The target is a CheY-like response regulator receiver domain protein from Anaeromyxobacter.

Target sequence: METAGNVVRRVILVEDDPGMREAIRALLVRVGYQVAPAVDGAEAWELLARGPRPAAVLVDLYTPRMTGHDLVARIRRTPRLAVVPIIAMSGERASRDRPAAEAFLEKPFSREQLEWALEQVGAD

Starting nanobody, numbered sequentially along the chain: QLQLVESGGGLVQAGGSLRLSCTASGSIVGAGWFRQGPGKEREFVAVIFLKTGNTYYVDSVKGRFTISRDNAKNTLYLQMNSLKSEDTAVYYCAAQPSGLDGDQYWGKGTRVTVSS

The predicted pose of the binder on its target:
């Protein structure tokens, strides 16, 4: 669905589990977002570094290679991206070092919980 | 279009303090301070997210700088204490308007000069 000017709300989704990634992608699409999926922080960083600024990043804190924690820290240090809203996801208790994220979602989560998190970070 | 106006820059002695202000023309979701020293690229200083109140700082200013906001005045502040010569820079306010499709907007900057 295109609005005037071809600007569409785009979310980068970082999740290494393919079933979980597709389930979350489908929820985001249903809410009205385009989704750029990534399997880990390294792939997500390439999308961020080379592509347009996303409206938000939804990131699993525990992915292989470049963890979600590492990705969040790098985003915050990058001037073009530093104020991008971030929703962190975890299937376990958050790490001892809380990342610079606006909202946290414990997996598994419902559509309503995802919508609430998006609202909290200003995704209305 | 979001407009950001910084103020509060000036000349200050090393060890001194200065408070910067940034007033936004509309609703914002997150805002921060950046700085550009002579011959350097613009670097992150601090960010605050308005709904959560979460703040984050570059390591070199932790314990010396404090970012805060006044919701009623739509204004954010940067309190800078224990200033050092390396803090000399043009300081810029940046913000994202409410709604996740918003661009990141920048103020024109305010100059801070720290003399030894």
């Amino acid at each position: 669905m295109e609005t005037a000017g071809n600007v569409v709300r785009r979310v980068i989704l970082v999740e290494d589990d393919p079933g979980m990634r597709e389930a979350i992608r489908a929820l985001l699409v249903r809410v009205g977002y385009q989704v750029a999926p990534a399997v880990d922080g390294a792939e997500a960083w390439e999308l961020l570094a080379r592509g347009p600024r996303p409206a938000a990043v939804l990131v699993d804190l525990y992915t292989p290679r470049m963890t979600g924690h590492d990705l969040v820290a790098r985003i915050r240090r990058t001037p073009r991206l530093a104020v991008v809203p971030i929703i962190a996801m975890s299937g376990e208790r958050a790490s001892r070092d809380r990342p610079a994220a606006e909202a946290f979602l414990e997996k598994p989560f419902s559509r309503e919980q995802l919508e609430w998190a998006l609202e909290q970070v200003g995704a209305d | 279009q979001l407009q950001l106006v910084e103020s509060g820059g000036g000349l200050v002695q090393a060890g001194g303090s200065l408070r910067l202000s940034c007033t936004a023309s509309g609703s914002i979701v997150g805002a921060g301070w950046f700085r550009q020293g002579p011959g350097k690229e613009r670097e992150f200083v601090a960010v605050i997210f308005l709904k959560t109140g979460n703040t984050y700082y570059v390591d070199s200013v932790k314990g010396r700088f404090t970012i805060s906001r006044d919701n009623a005045k739509n204004t954010l502040y940067l309190q800078m204490n224990s200033l050092k010569s390396e803090d000399t820079a043009v300081y810029y306010c940046a913000a994202q308007p409410s709604g996740l499709d918003g661009d990141q907007y920048w103020g024109k900057g305010t100059r801070v000069t720290v003399s030894s």

All structures and changes in binding described here were computed, and none was measured in the lab.

Round 1 introduced V29W/Q96N/Q104D, and this variant was predicted to bind worse than the starting nanobody. The substitutions put a bulky aromatic group in the binder's CDR1, and shortened an amide and added an acid in CDR3. Neither design could be placed reliably on the target, so no contact explained the loss, and the start remained the running best.

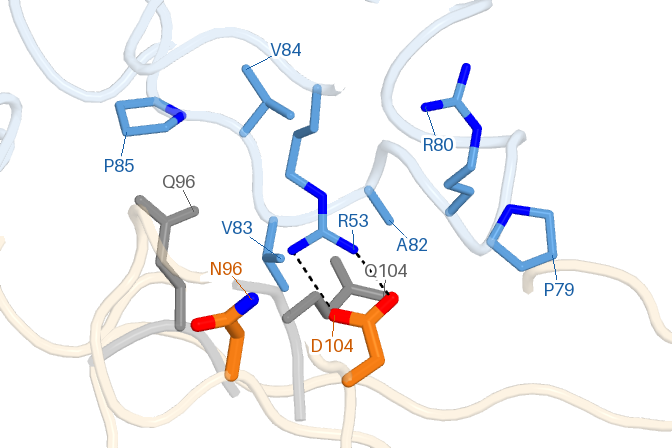
Q104D and Q96N with target R53, P79, V83 and P85, showing old side chains in gray, new ones in orange and target residues in blue. Each close-up shows one of several predicted models, with close polar atoms joined by dashes; only those that persist from model to model count as bonds in the text.

In round 2, the binder carrying G32R/K51Y/D101P showed a predicted loss of affinity against the running best. It gained a charge at the end of CDR1, a ring in CDR2 and a backbone-restricting proline in CDR3. Its placement stayed uncertain, and the three effects could not be separated.

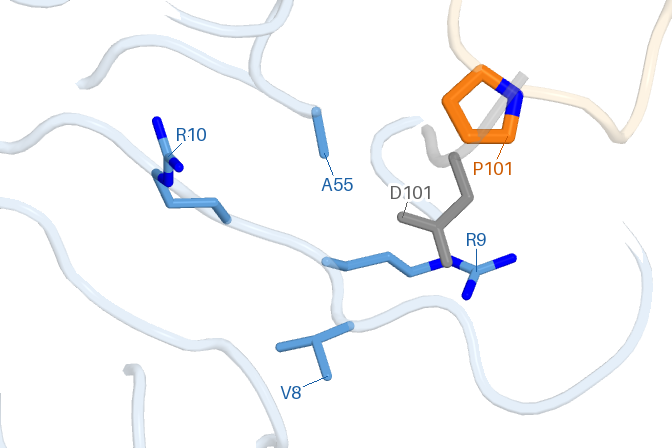
D101P with target V8, R9, R10 and A55.

Round 3 tried G32S, and the modelled affinity was lowered. Serine added only a small hydroxyl-bearing side chain, but without a dependable complex the cost could not be traced to any target residue.

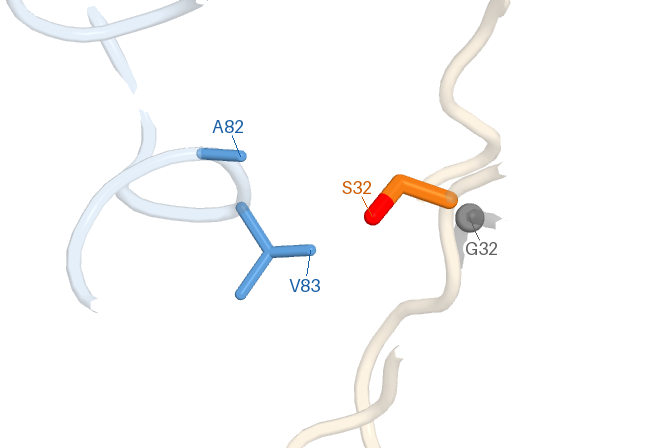
G32S with target A82 and V83.

According to the prediction in round 4, G32R alone likely diminished binding. Both a small polar residue and a long charged one had now fared worse than glycine. This suggested that polarity was unwelcome at binder position 32, though there were no trustworthy contacts to confirm it.

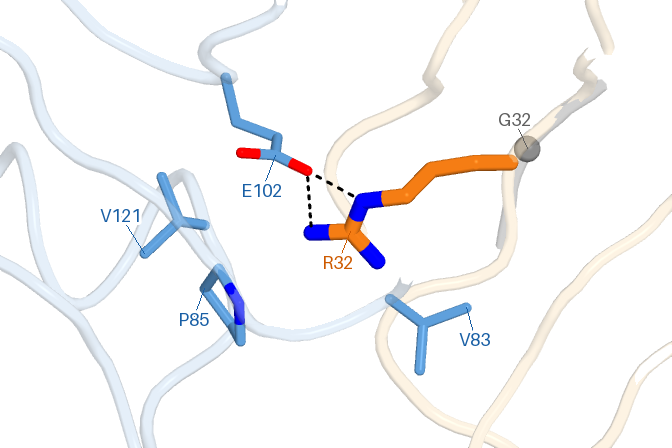
G32R with target V83, P85, E102 and V121, the old binder laid onto the new pose.

Swapping in G102W in round 5 left the nanobody a weaker predicted binder. Tryptophan in place of glycine may have restricted the shapes open to CDR3, but the binding arrangement was still unresolved.

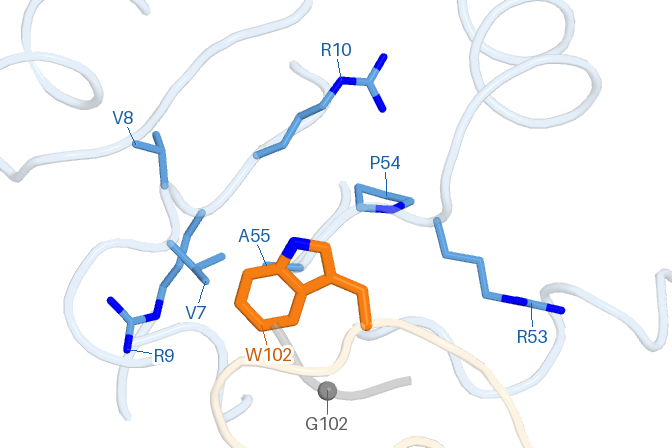
G102W with target V7, R9, R53 and A55.

Following V29L/L100G/Q104E in round 6, the target was expected to be bound worse than by the running best. The binder's CDR1 gained a little hydrophobic bulk, while CDR3 lost a leucine side chain and acquired an acid. No credible complex emerged to show which change mattered.

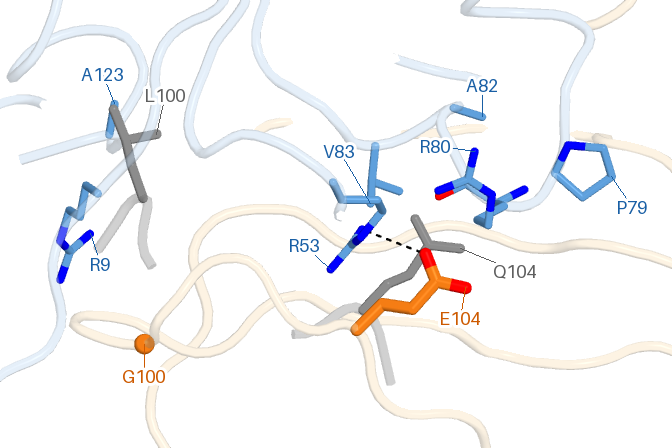
Q104E and L100G with target R9, R53, V83 and A123.

The V29A/A31S/L100E variant of round 7 was predicted to bind worse. All three substitutions made the binder's loops less hydrophobic, which may have removed useful packing surface, although its position on the target remained unclear.

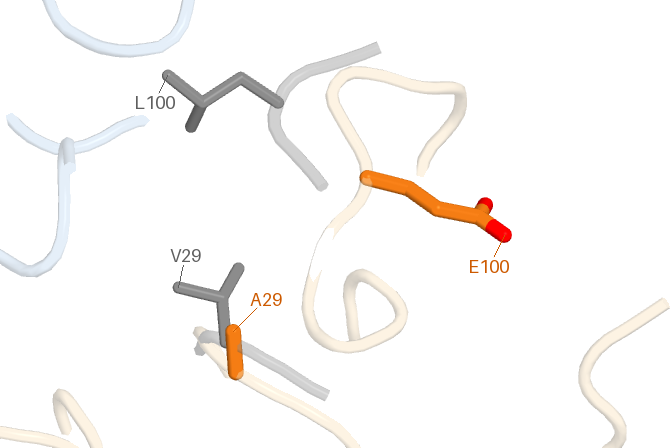
L100E and V29A, the old binder laid onto the new pose, with no target residue near enough to draw.

Compared with the running best, the binder carrying K51L in round 8 showed a loss of computed affinity. A positive charge in CDR2 gave way to a branched hydrocarbon, again with no reliable contacts to interpret. The starting nanobody was still the running best.

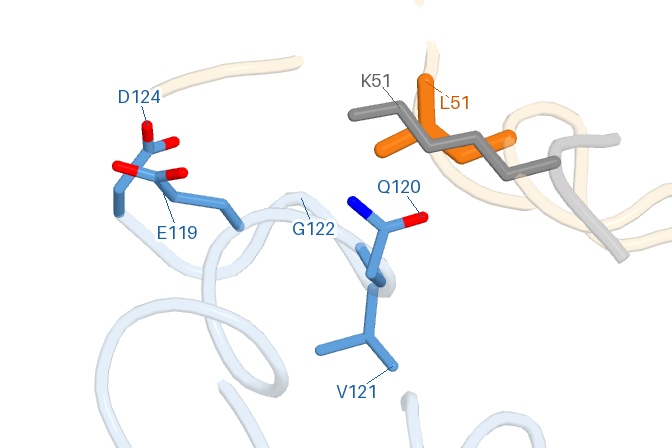
K51L with target E119, Q120, V121 and D124.

Round 9 tested D103K, and the predicted affinity was raised greatly. With this charge reversal in CDR3, the nanobody took up a well-defined position for the first time. Yet binder K103 only grazed target V7 and R53, so its own contacts did not explain the gain. The substitution may instead have altered the loop's conformation or overall charge in a way that let its neighbours engage. D103K was carried forward.

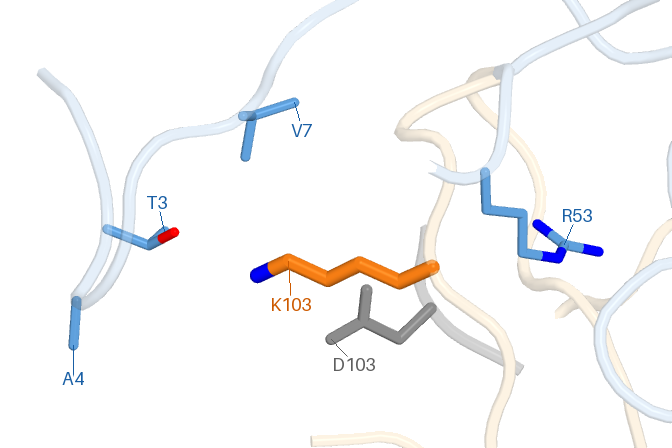
D103K with target T3, A4, V7 and R53.

By the prediction in round 10, V47L/K51Q/G102R likely diminished binding severely. In the running best, binder V47 had rested on target V83, and binder K51 had lain against target Q120 while hydrogen bonding to the backbone of E119. The backbone of binder G102 had hydrogen bonded to target R53.

The variant had no dependable placement and was dropped. An arginine beside target R53 could have brought crowding and charge repulsion, but the other two substitutions also altered contact residues and may have shared the blame.

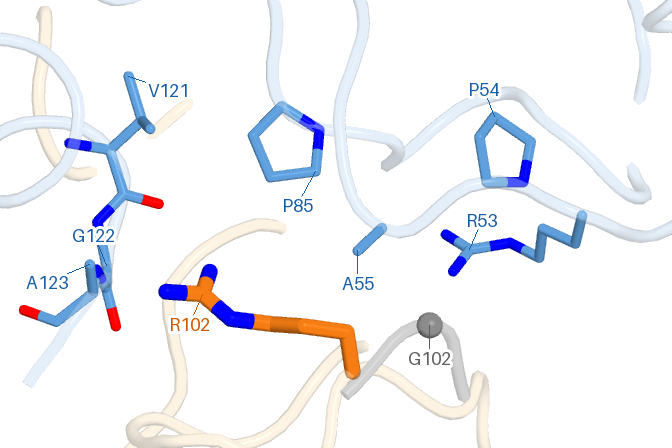
G102R with target R53, A55, P85 and V121, the variant laid onto the earlier design's pose.

Swapping in S98R in round 11 made the nanobody a stronger predicted binder. The CDR3 serine had only brushed target G122 and D124. The longer, positively charged arginine formed a salt bridge with target E119, lay against G122 and hydrogen bonded to the backbone of A123, so its reach and charge seemed to suit this acidic end of the target.

The interface also shifted elsewhere. Binder V29, V47 and Y56 picked up packing against target P85, A82 and R76, respectively, while binder K51 and Y56 lost their hydrogen bonds to the target backbone at E119 and A101. S98R joined D103K in the running best.

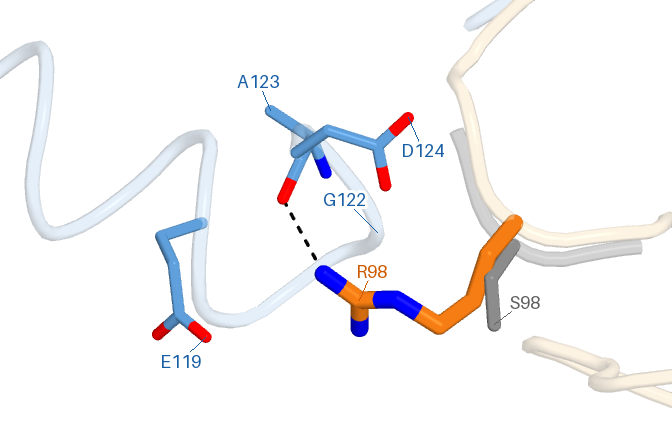
S98R with target E119, G122, A123 and D124.

Following G99Y in round 12, the target was predicted to be bound far worse. Binder G99 had used its backbone to hydrogen bond with target R9 and the backbone of G122, whereas tyrosine made no lasting contact. Binder V47 also lost its packing against target A82, binder R98 came off target G122, and binder N54 lost a hydrogen bond to the backbone of target A101. Glycine probably allowed a close approach of the two backbones that a large ring prevented, and it was retained.

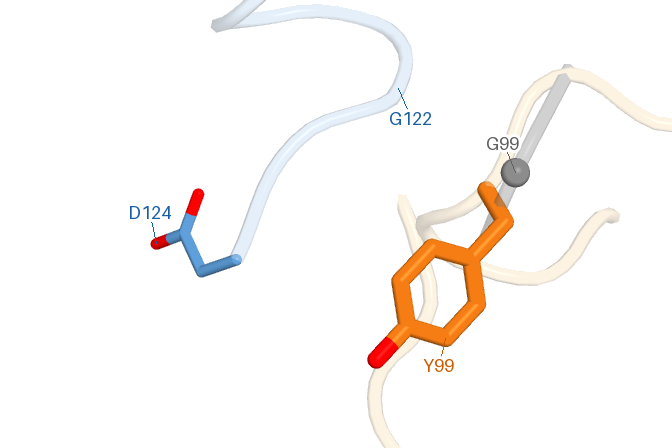
G99Y with target G122 and D124.

The T52I/G99Y/G102V variant of round 13 bound far worse in the prediction and was discarded. Binder T52 had leaned on target E102, and the two CDR3 glycines had supplied backbone hydrogen bonds to target R9, G122 and R53. Afterwards the complex was no longer well defined. G99Y had been very costly alone, so this round said little about T52I or G102V individually.

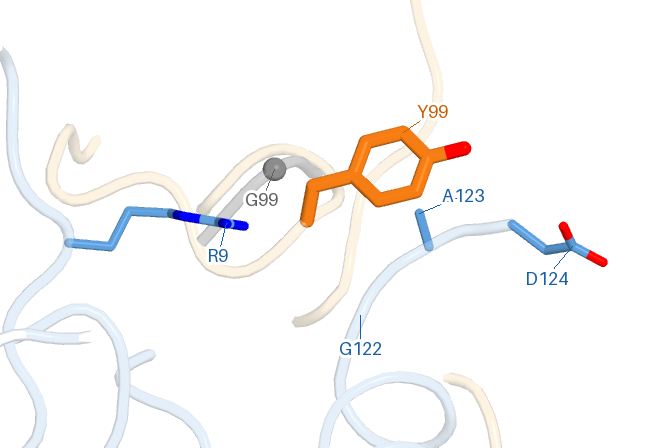
G99Y with target R9, G122, A123 and D124.

Against the running best, the binder carrying G30A/G32V/Q96R in round 14 showed a large gain in predicted affinity. Both glycines had scarcely reached target V83, and now the alanine and valine packed against it. Binder Q96 had hydrogen bonded to target R53 and the backbone of A55. Arginine instead bonded to the backbones of target V83 and V121, lay along V83 and P85, and formed a salt bridge with E102.

Elsewhere, binder F34 gained packing against target R77 and T78, as did binder F49 against target A100. Binder V29 lost its contacts with target P85 and V121, and binder V47 its contact with target A82.

Small nonpolar side chains plausibly suited target V83, which would fit the earlier losses with serine and arginine at binder position 32. None of the three substitutions was tested alone, however, so the credit belonged to the set, and all were carried forward.

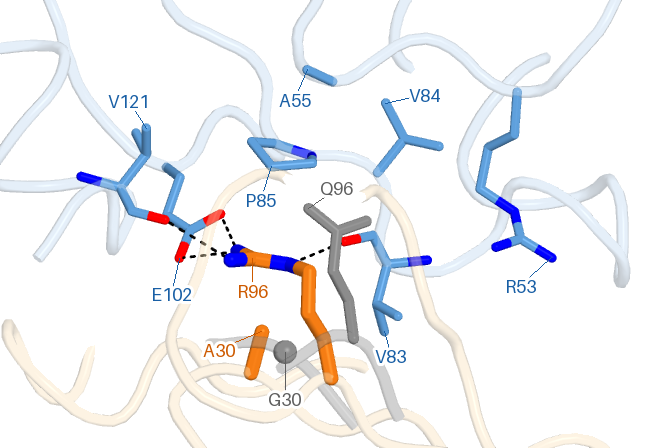
Q96R and G30A with target R53, A55, V83, P85, E102 and V121.

Round 15 tried Q104H, and the modelled affinity was neither clearly raised nor lowered. The glutamine, late in CDR3, had hydrogen bonded to the target backbone at P79, A82 and V83 and packed against V83. Histidine gave up those bonds but lay against target R53, L81 and V83, while binder R42 gained contact with target P79. The added packing apparently offset the lost bonds. With no clear advantage to histidine, the running best kept Q104.

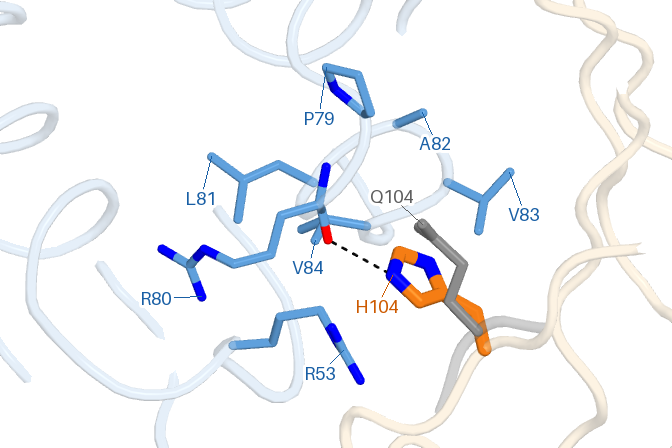
Q104H with target R53, P79, L81, A82 and V83.

From the prediction in round 16, R96F likely diminished binding sharply. The arginine had linked target V83, P85, E102 and V121, and with phenylalanine the binder could no longer be placed with confidence. A phenyl ring can pack but offers neither a charge nor hydrogen bond donors, so the arginine's polar interactions were probably central to this interface. Binder R96 stayed.

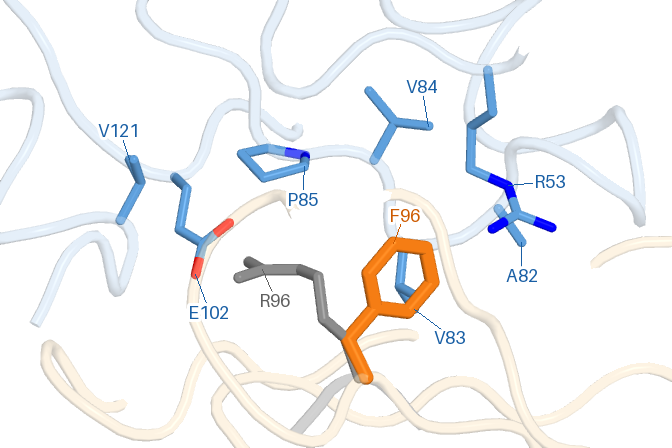
R96F with target V83, P85, E102 and V121, the variant laid onto the earlier design's pose.

Swapping in Y56M/R98Y/Q104M in round 17 left a far weaker predicted binder. Binder Y56 had covered target P99 and A100 and hydrogen bonded to the P99 backbone, while binder Q104 had bonded to the target loop from P79 to V83. Binder R98 by now only skimmed target G122 and D124, without its earlier salt bridge.

The variant had no settled position and was dropped. Methionine is a poor hydrogen bonding partner, which may have mattered at both 56 and 104, but the effects were not isolated.

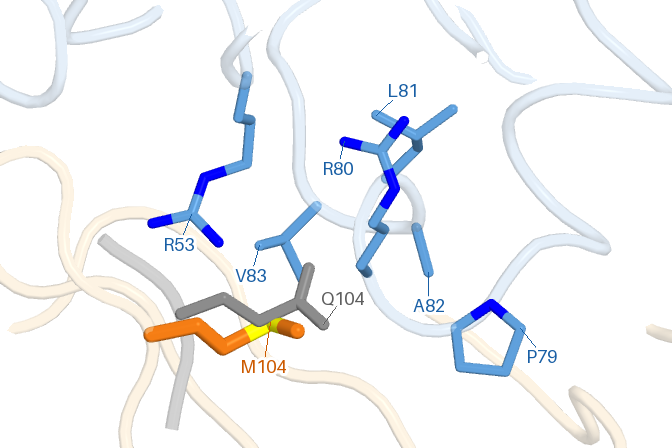
Q104M with target R53, P79, A82 and V83.

Following G99S in round 18, the target was expected to be bound worse than by the running best. The backbone hydrogen bond between binder G99 and target G122 gave way to a glancing contact, and neighbouring binder L100 lost its packing against target Y33, P85 and V121. Serine cost less than tyrosine had, but even a small side chain appeared to disturb this stretch of CDR3. Glycine was kept.

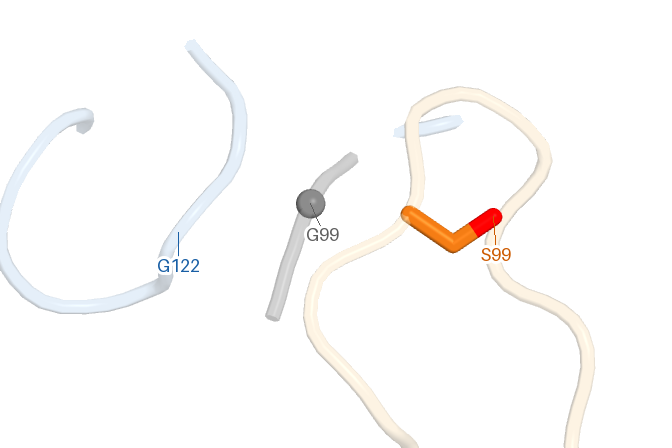
G99S with target G122.

The best design overall came from round 14. It carried G30A/G32V/Q96R/S98R/D103K and was predicted to bind far better than the start, with a confidently modelled interface.

Final sequence: QLQLVESGGGLVQAGGSLRLSCTASGSIVAAVWFRQGPGKEREFVAVIFLKTGNTYYVDSVKGRFTISRDNAKNTLYLQMNSLKSEDTAVYYCAARPRGLDGKQYWGKGTRVTVSS

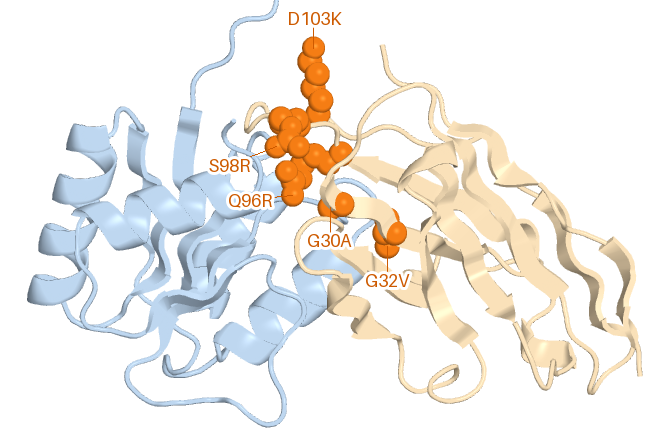
The whole final complex, with the target in pale blue, the binder in pale orange and side chains that differ from the start as orange spheres.

The predictions favored a binder that surrounded target V83 with small nonpolar side chains, here A30 and V32, and hydrogen bonded to the nearby target backbone. Arginine at binder position 96 supplied such bonds and paired with target E102. Glutamine at 104 also bonded to that backbone, though histidine served about as well.

In CDR3, the predictions favored glycine at 99 against target G122, next to a leucine at 100 that packed on target Y33, P85 and V121. They also supported keeping glycine at 102, whose backbone bonded to target R53. Lysine was strongly preferred to aspartate at binder position 103, and arginine was preferred to serine at 98, although neither was a main contact in the final complex.

Around this core, the binder's aromatic F34, F44, F49, Y56 and W106 covered the target stretches from R76 to A82 and from P99 to E102, and binder K51 rested on target Q120. Of those aromatics only Y56 was ever varied, so the case for the others rested on contacts alone. The predictions argued against a side chain at binder position 99 and phenylalanine at 96 and, less firmly, against polar residues at 32 and bulk at 102.